Interviewer: The target is a short chain dehydrogenase-like domain protein from Erythrobacter: MTLAQYHVSDLPEGPLQASAVFFAGHLDAVREAMGKGDLVIVLPPAGPDHTDWRQSLARDLARDAAPTRVNVIGAGDETQCRALIGYLAGAKGVTGHYAQTHD

The starting binder is a nanobody, numbered sequentially along its chain: QVQLQESGGGLVQAGGSLRLSCAASGRTLSIYTVGWFRQAPGKEREFVATISNGRGDTYYTDSVKGRFTISRDNAKNTVYLQMNSLKPDDTAVYYCAASYAFYDDPDDEERYSYWGQGTQVTVSS

Here is the predicted structure of the unmutated complex.
Amino acid sequence: MTLAQYHVSDLPEGPLQASAVFFAGHLDAVREAMGKGDLVIVLPPAGPDHTDWRQSLARDLARDAAPTRVNVIGAGDETQCRALIGYLAGAKGVTGHYAQTHD
Amino acid sequence: QVQLQESGGGLVQAGGSLRLSCAASGRTLSIYTVGWFRQAPGKEREFVATISNGRGDTYYTDSVKGRFTISRDNAKNTVYLQMNSLKPDDTAVYYCAASYAFYDDPDDEERYSYWGQGTQVTVSS
């Protein structure tokens, strides 16, 4: 079982700047990917000051995509990130969540 | 809509090297997962290599590991396949392909929505 992953490699350190860059540069591609099925968005690791915009992103995308599932991960540790993606691939009904893995 | 054009194919002796290019127009390639596939005469198209969107993680079919390297140059909006130590079995038409998403089975050609027209690579013995 595989889940579509949309990876983002670089975002600014500040949460306002990071959200602005995400919406300007990635939103259209994410929406196209959501049209093809369930999606996990994989963002760089970030501190707690990014949680609000990342949680809102996950909720808003999932609402827009329903019944397609959309979740967001802050990718700290690669092994934990792969495990969480594997979990999400089989977790029917899990949508609109943001989780950060450890570094 | 991204448009892909392969180049760099040709005739080369066994043991030689070629670098294939996949140039994109319409959109920036860095937001796409980009793969190379190849089709030898009389055979089904097979996966060669892929580079993920974002981080640029790379994946290769076993027969090319250690010999081929996939890379991306964002400034030139181009993905490359460096092919070293070429063998006659590498003779094929090489196709560049792109998808908005990465999957853990990147060897599945159905994951890719956009395709180039192909470039011929011929490796003589």

Where do they meet?

Designer: Mostly through the binder's CDR3, which lies along the target's Thr2, Ala4 and Gln5 and reaches a helix bearing Ala29, Glu32 and Lys36. CDR2 touches the target's His7. Every structure and binding outcome here is computed, and none is measured. Each step is compared with the parent, the best design so far.

Interviewer: Would ordering p.Asp105Met give me a better binder?

Designer: No, a far worse one is predicted. The binder's Asp105 packs and hydrogen-bonds against the target's Thr2, while the methionine variant has no reliable placement. Losing that polar link may contribute.

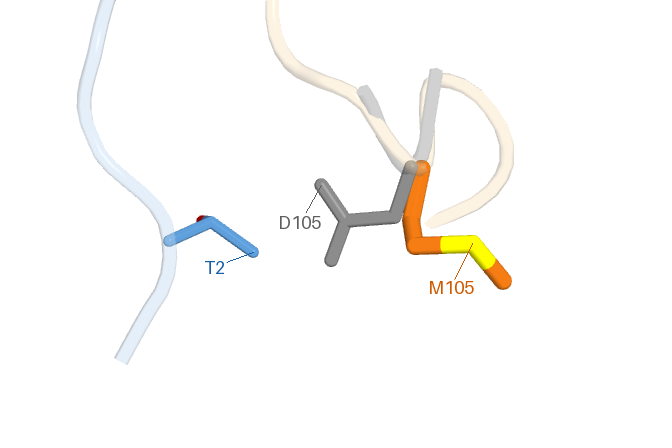
The p.Asp105Met change near Thr2, with the old side chain gray, the new one orange and target residues blue. Each close-up shows one of several predicted models, with close polar atoms joined by dashes; a bond that most other predictions lack is treated as absent in the text.

Interviewer: Tell me whether p.Asp105Val gains or loses affinity.

Designer: It loses predicted affinity, though less severely, and its position is again uncertain. Neither hydrophobic side chain can hydrogen-bond to the target's Thr2, which suggests this parent prefers a polar residue here.

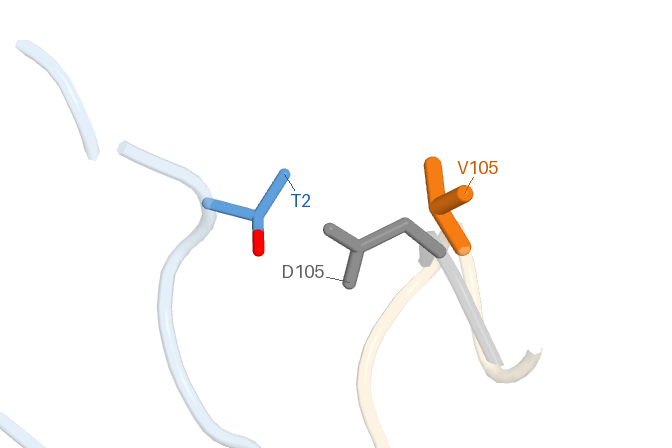
The p.Asp105Val change near the target's Thr2.

Interviewer: What consequence does p.Arg27Asn + p.Arg111Ser have?

Designer: Modelled binding becomes much weaker. The binder's Arg111 hydrogen-bonds to the target's Thr2, while Arg27 in CDR1 has no consistent partner. The variant yields no trustworthy complex, and I cannot divide the blame between the changes.

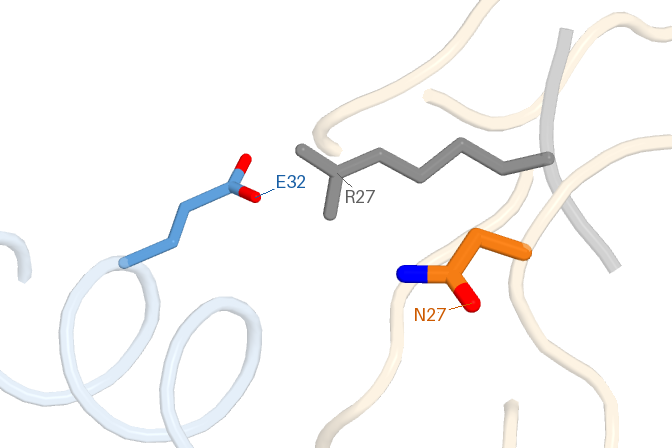
The p.Arg27Asn change with the target's Glu32.

Interviewer: Would p.Tyr100Arg bind any differently from the parent?

Designer: Yes, far more weakly, by prediction. The binder's Tyr100 rests against the target's Ala29 and Glu32 and hydrogen-bonds to the latter. Arginine could in principle pair with glutamate, but no convincing arrangement emerges. The helix probably suits a flat ring better.

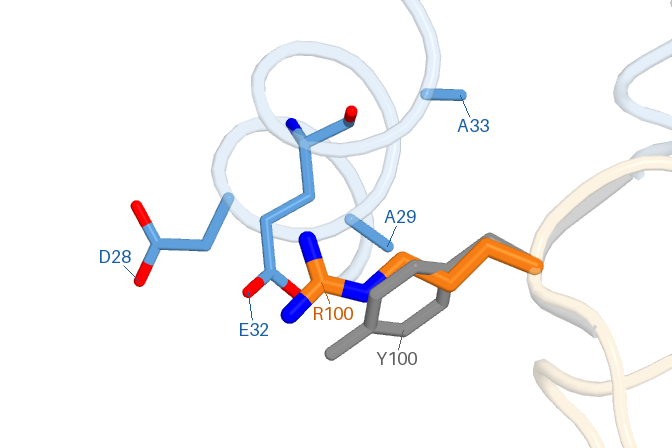
The p.Tyr100Arg variant laid onto the parent's pose, by the target's Asp28, Ala29, Glu32 and Ala33.

Interviewer: Would p.Phe102Leu give me a better binder?

Designer: No, the prediction is much worse. The binder's Phe102 packs against the target's Gln5, and their backbones hydrogen-bond, as neighbouring strands do. Leucine has the same backbone, yet the docking becomes uncertain, so the ring may support that pairing.

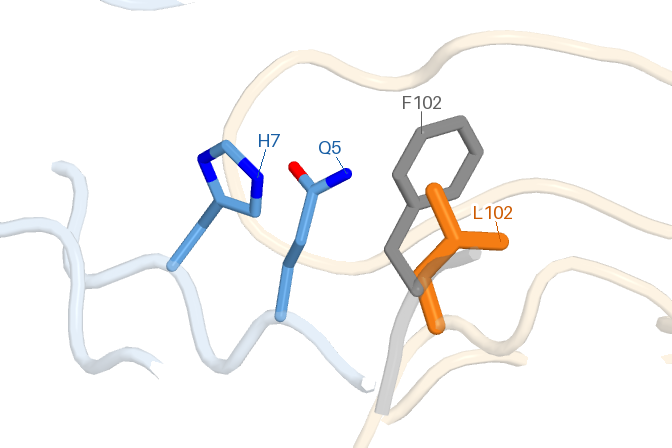
The p.Phe102Leu change near the target's Gln5 and His7.

Interviewer: Does p.Phe102Met gain or lose affinity?

Designer: It loses predicted affinity, less than with leucine, and also lacks a dependable pose. Flexible methionine may imitate the ring a little better, but hydrophobicity alone seems insufficient beside the target's Gln5.

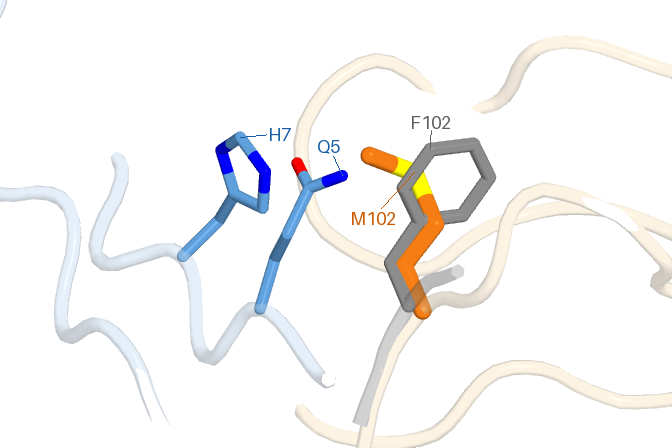
The p.Phe102Met change near the target's Gln5 and His7.

Interviewer: What does p.Ala101Asp do to binding?

Designer: It becomes far weaker in the prediction. The binder's Ala101 sits against the target's Ala4, and with aspartate the complex cannot be placed with confidence. Pressing a charge into nonpolar surroundings is the likely cost.

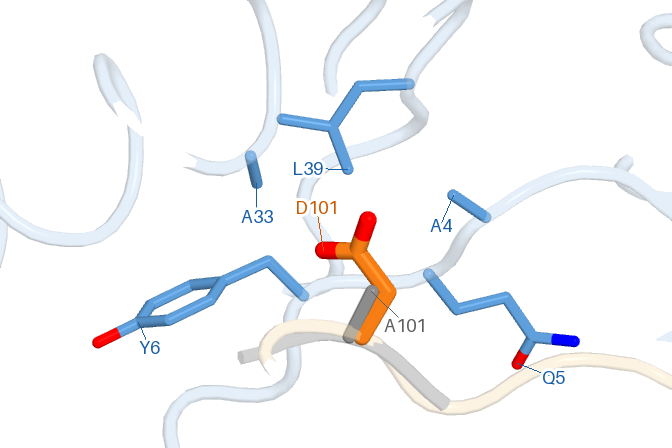
The p.Ala101Asp variant laid onto the parent's pose, by the target's Ala4, Gln5, Tyr6, Ala33 and Leu39.

Interviewer: Would p.Asn53Gln leave the binder binding any differently?

Designer: Yes, it is expected to bind much more strongly. The binder's Asn53 only packs on the target's His7. Glutamine, one carbon longer, also packs on Tyr6 and hydrogen-bonds to the His7 backbone. That reach apparently outweighs losing the hydrogen bonds from the binder's Asp105 and Arg111 to the target's Thr2. This becomes the parent.

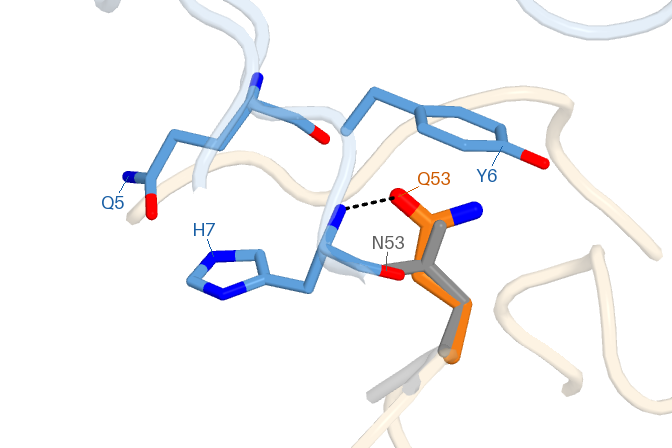
The p.Asn53Gln change beside the target's Gln5, Tyr6 and His7.

Interviewer: Would ordering p.Ala101Val + p.Arg111Gly give me a better binder than I have now?

Designer: No, a worse one is predicted. The binder's Val101 adds the target's Gln5 to its Ala4 contact. Arg111 only grazes the target's Thr2, and glycine merely brushes Met1. The binder's Tyr103 and Asp104 gain contacts with Met1 and Thr2 respectively, so the contacts do not explain the loss. Glycine might loosen the loop.

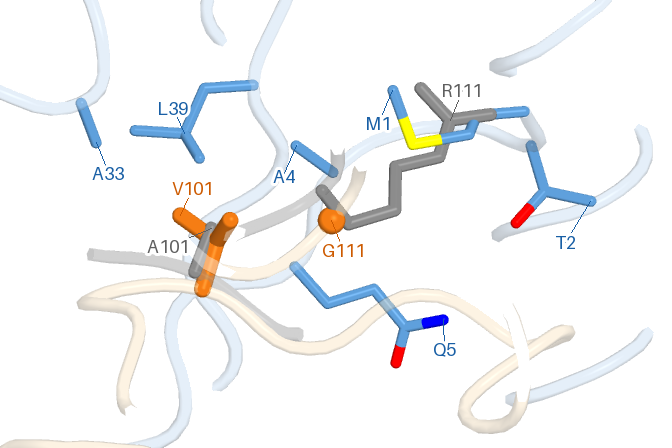
The p.Ala101Val + p.Arg111Gly changes near the target's Met1, Thr2, Ala4, Gln5, Ala33 and Leu39.

Interviewer: Tell me whether p.Ser52Arg + p.Ser113Asp gains or loses affinity.

Designer: It gains a great deal of predicted affinity. The binder's Ser52 has no stable contact, whereas arginine packs and hydrogen-bonds against the target's His7. The binder's Ser113 only skims the target's Lys36, whereas aspartate packs against it and forms a salt bridge. The binder's Ala101 eases off the target's Ala4. Either change could drive the gain, and both are carried into the new parent.

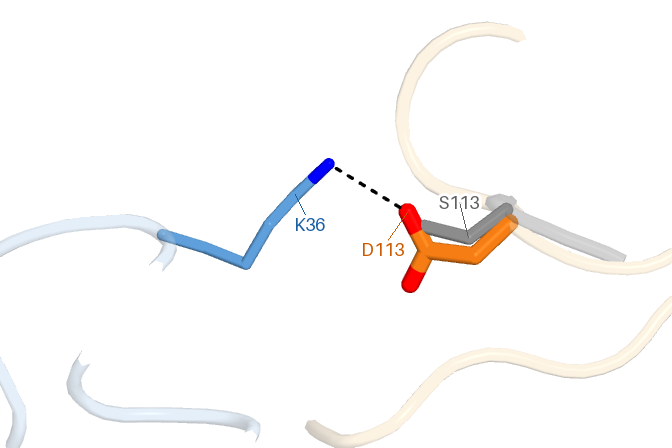
The p.Ser113Asp change beside the target's Lys36.

Interviewer: What consequence does p.Ala101Val have by itself?

Designer: Essentially none is predicted, so the parent stays. Valine turns faint contact with the target's Ala4 and Gln5 into packing, and the binder's Tyr100 regains its hydrogen bond to the target's Glu32, without net benefit. This hints that p.Arg111Gly causes the earlier loss, although the parent differs.

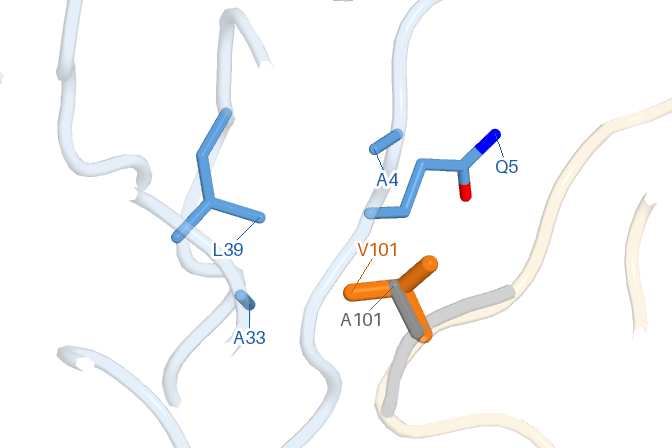
The p.Ala101Val change near the target's Ala4, Gln5, Ala33 and Leu39.

Interviewer: Would p.Ile31Lys + p.Gln53Asn bind any differently?

Designer: Yes, more weakly in the model. The binder's Ile31 lightly touches the target's Tyr6, Gly25, His26 and Ala29, while lysine hydrogen-bonds to the Gly25 backbone. The binder's Asn53 keeps the target's Tyr6 but loses His7. Contacts shift elsewhere too, including a new hydrogen bond from the binder's Tyr114 to the target's Glu32, but evidently do not compensate.

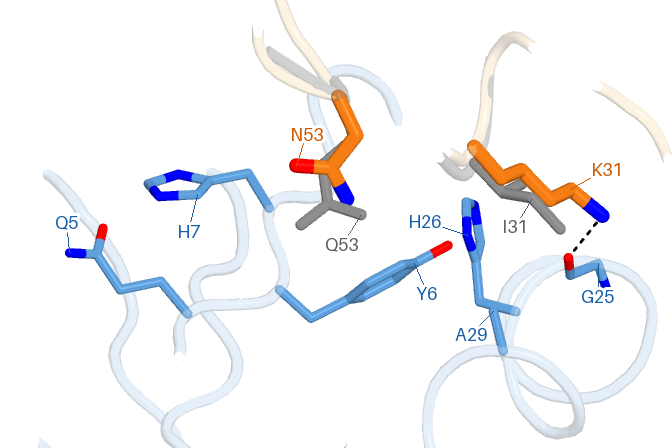
The p.Ile31Lys + p.Gln53Asn changes near the target's Gln5, Tyr6, His7, Gly25, His26 and Ala29.

Interviewer: Would p.Gln53Asn alone give me a better binder?

Designer: No, a far worse one is expected. The shorter side chain scarcely reaches the target's Tyr6 and His7 and loses the backbone hydrogen bond. The amide group is the same, so length appears decisive.

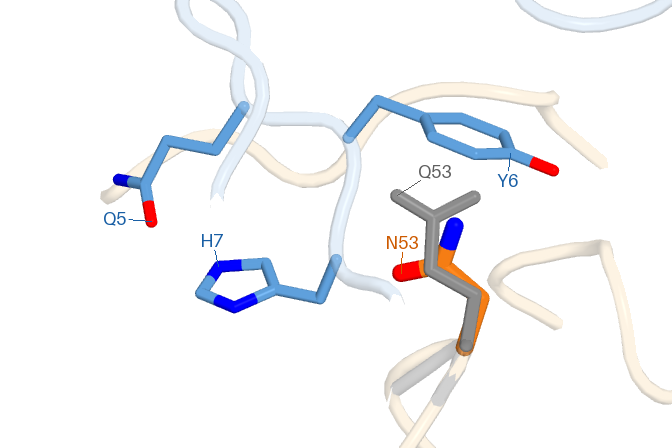
The p.Gln53Asn change beside the target's Gln5, Tyr6 and His7.

Interviewer: Does p.Ile31Lys alone gain or lose affinity?

Designer: It loses predicted affinity. Lysine again trades light contacts for a hydrogen bond to the target's Gly25 backbone, which may not repay partly shielding its charge from water. Oddly, p.Gln53Asn alone fares worse than the two together, and the contacts do not clearly explain why.

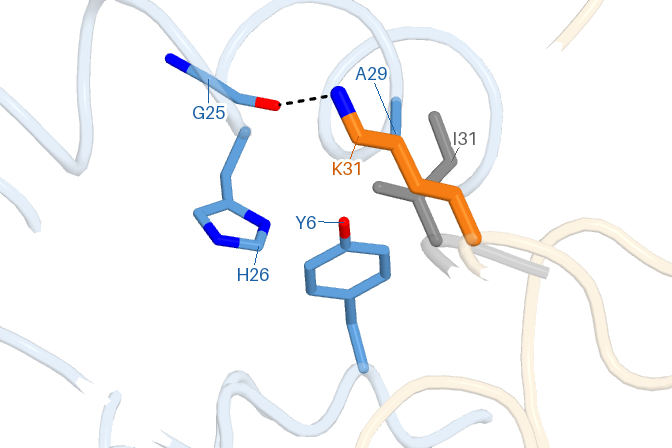
The p.Ile31Lys change near the target's Tyr6, Gly25, His26 and Ala29.

Interviewer: What follows from p.Gln53Asn + p.Asp108Asn?

Designer: Predicted binding becomes much weaker. The binder's Asn53 again loses its hold on the target's Tyr6 and His7, which could account for the drop. Binder position 108 makes no lasting contact with either side chain.

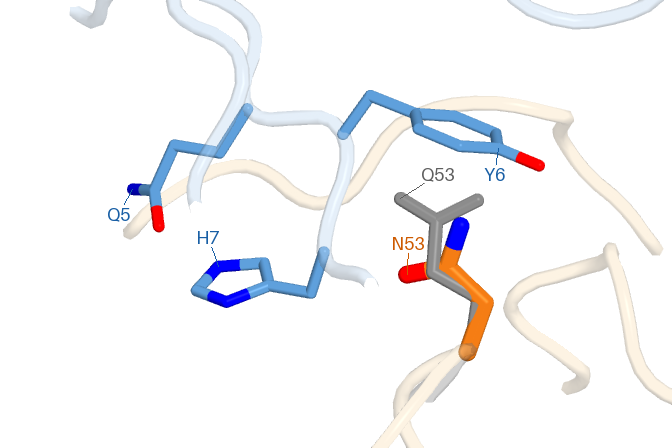
The p.Gln53Asn change with the target's Gln5, Tyr6 and His7.

Interviewer: Would p.Ile31Lys + p.Asp108Asn bind differently from the parent?

Designer: Yes, far more weakly, as computed. The binder's Lys31 hydrogen-bonds to the target's Gly25 backbone and packs on Ala29, while Asn108, like the aspartate, has no regular target partner. The loss exceeds that from lysine alone, so Asp108 may matter indirectly, perhaps through loop shape or overall charge.

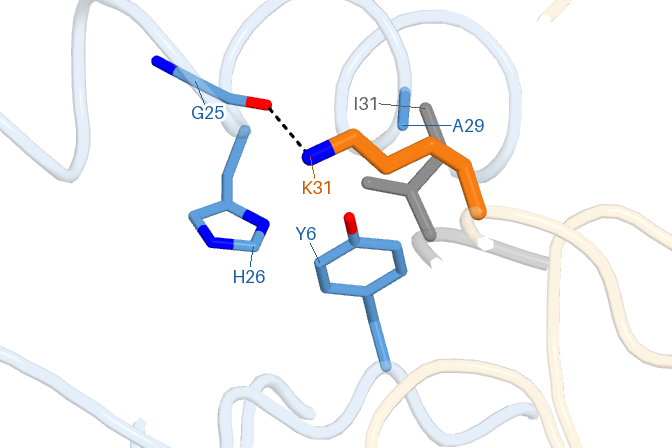
The p.Ile31Lys change with the target's Tyr6, Gly25, His26 and Ala29.

Interviewer: Would ordering p.Gln53Val + p.Arg55Lys give me a better binder?

Designer: No, a much worse one is predicted. Valine gives up the glutamine's contacts with the target's Tyr6 and His7. The binder's Arg55 forms a salt bridge with the target's Glu78, but lysine, despite the same charge, only brushes Ser9. The binder's Phe102 and Tyr103 also lose packing on the target's Gln5 and Leu3 respectively. The interface seems to shift, and neither change can be blamed alone.

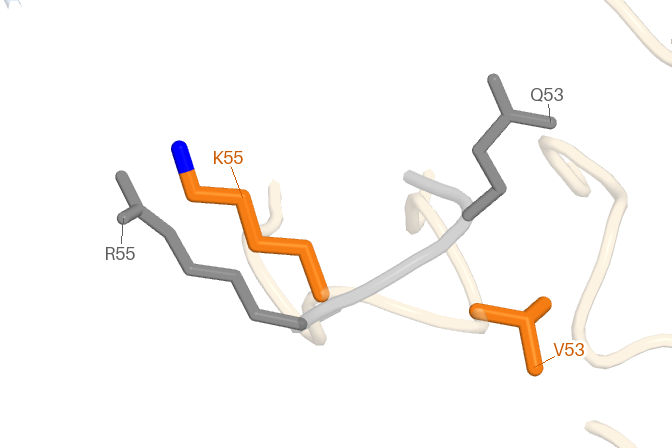
The p.Gln53Val + p.Arg55Lys changes, with the parent laid onto the new pose and no target residue close enough to draw.

Interviewer: Which design comes out best overall?

Designer: The one carrying p.Ser52Arg + p.Asn53Gln + p.Ser113Asp, with a confidently modelled interface and far stronger predicted binding than the start: QVQLQESGGGLVQAGGSLRLSCAASGRTLSIYTVGWFRQAPGKEREFVATIRQGRGDTYYTDSVKGRFTISRDNAKNTVYLQMNSLKPDDTAVYYCAASYAFYDDPDDEERYDYWGQGTQVTVSS

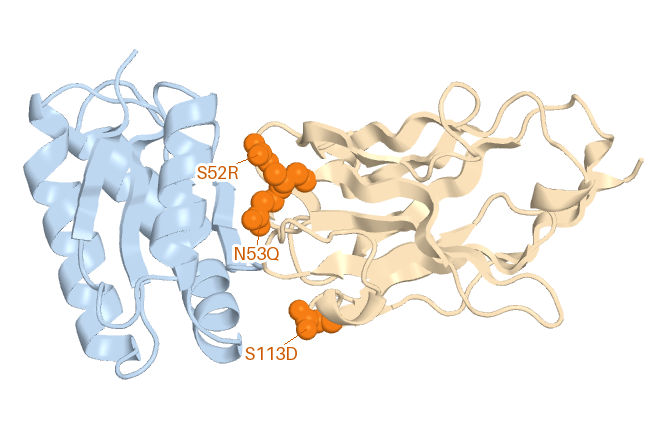
The whole final complex, with the target pale blue, the binder pale orange and side chains that differ from the start as orange spheres.

Interviewer: What does this target want from a binder?

Designer: The predictions favor a grip along its strand from Ala4 to His7. In the binder, that means glutamine at 53 to reach the target's Tyr6 and His7 backbone, and aromatic Phe102 against the target's Gln5. The binder's Tyr103 and Asp104 add packing and a hydrogen bond along this stretch, and Arg111 hydrogen-bonds to the target's Thr2. Binder position 101 suits a small nonpolar residue.

On the target's helix, they favor the binder's Tyr100 lying across Glu32, Ala33 and Lys36. They also favor the binder's Arg52 and Asp113 as a pair, meeting the target's His7 and Lys36. The binder's Arg27 and Arg55 form salt bridges with the target's Glu32 and Glu78, though neither is changed alone. The binder's Asp57 sits near that same Glu78, an unexplored like-charge pairing.

In the binder, the predictions argue against shortening residue 53, replacing the rings at 100 and 102, or putting aspartate at 101 or lysine at 31. Hydrophobic residues at 105 fare poorly in the starting design, and removing Arg111 or Asp108 looks risky. An added contact does not by itself mean stronger predicted binding.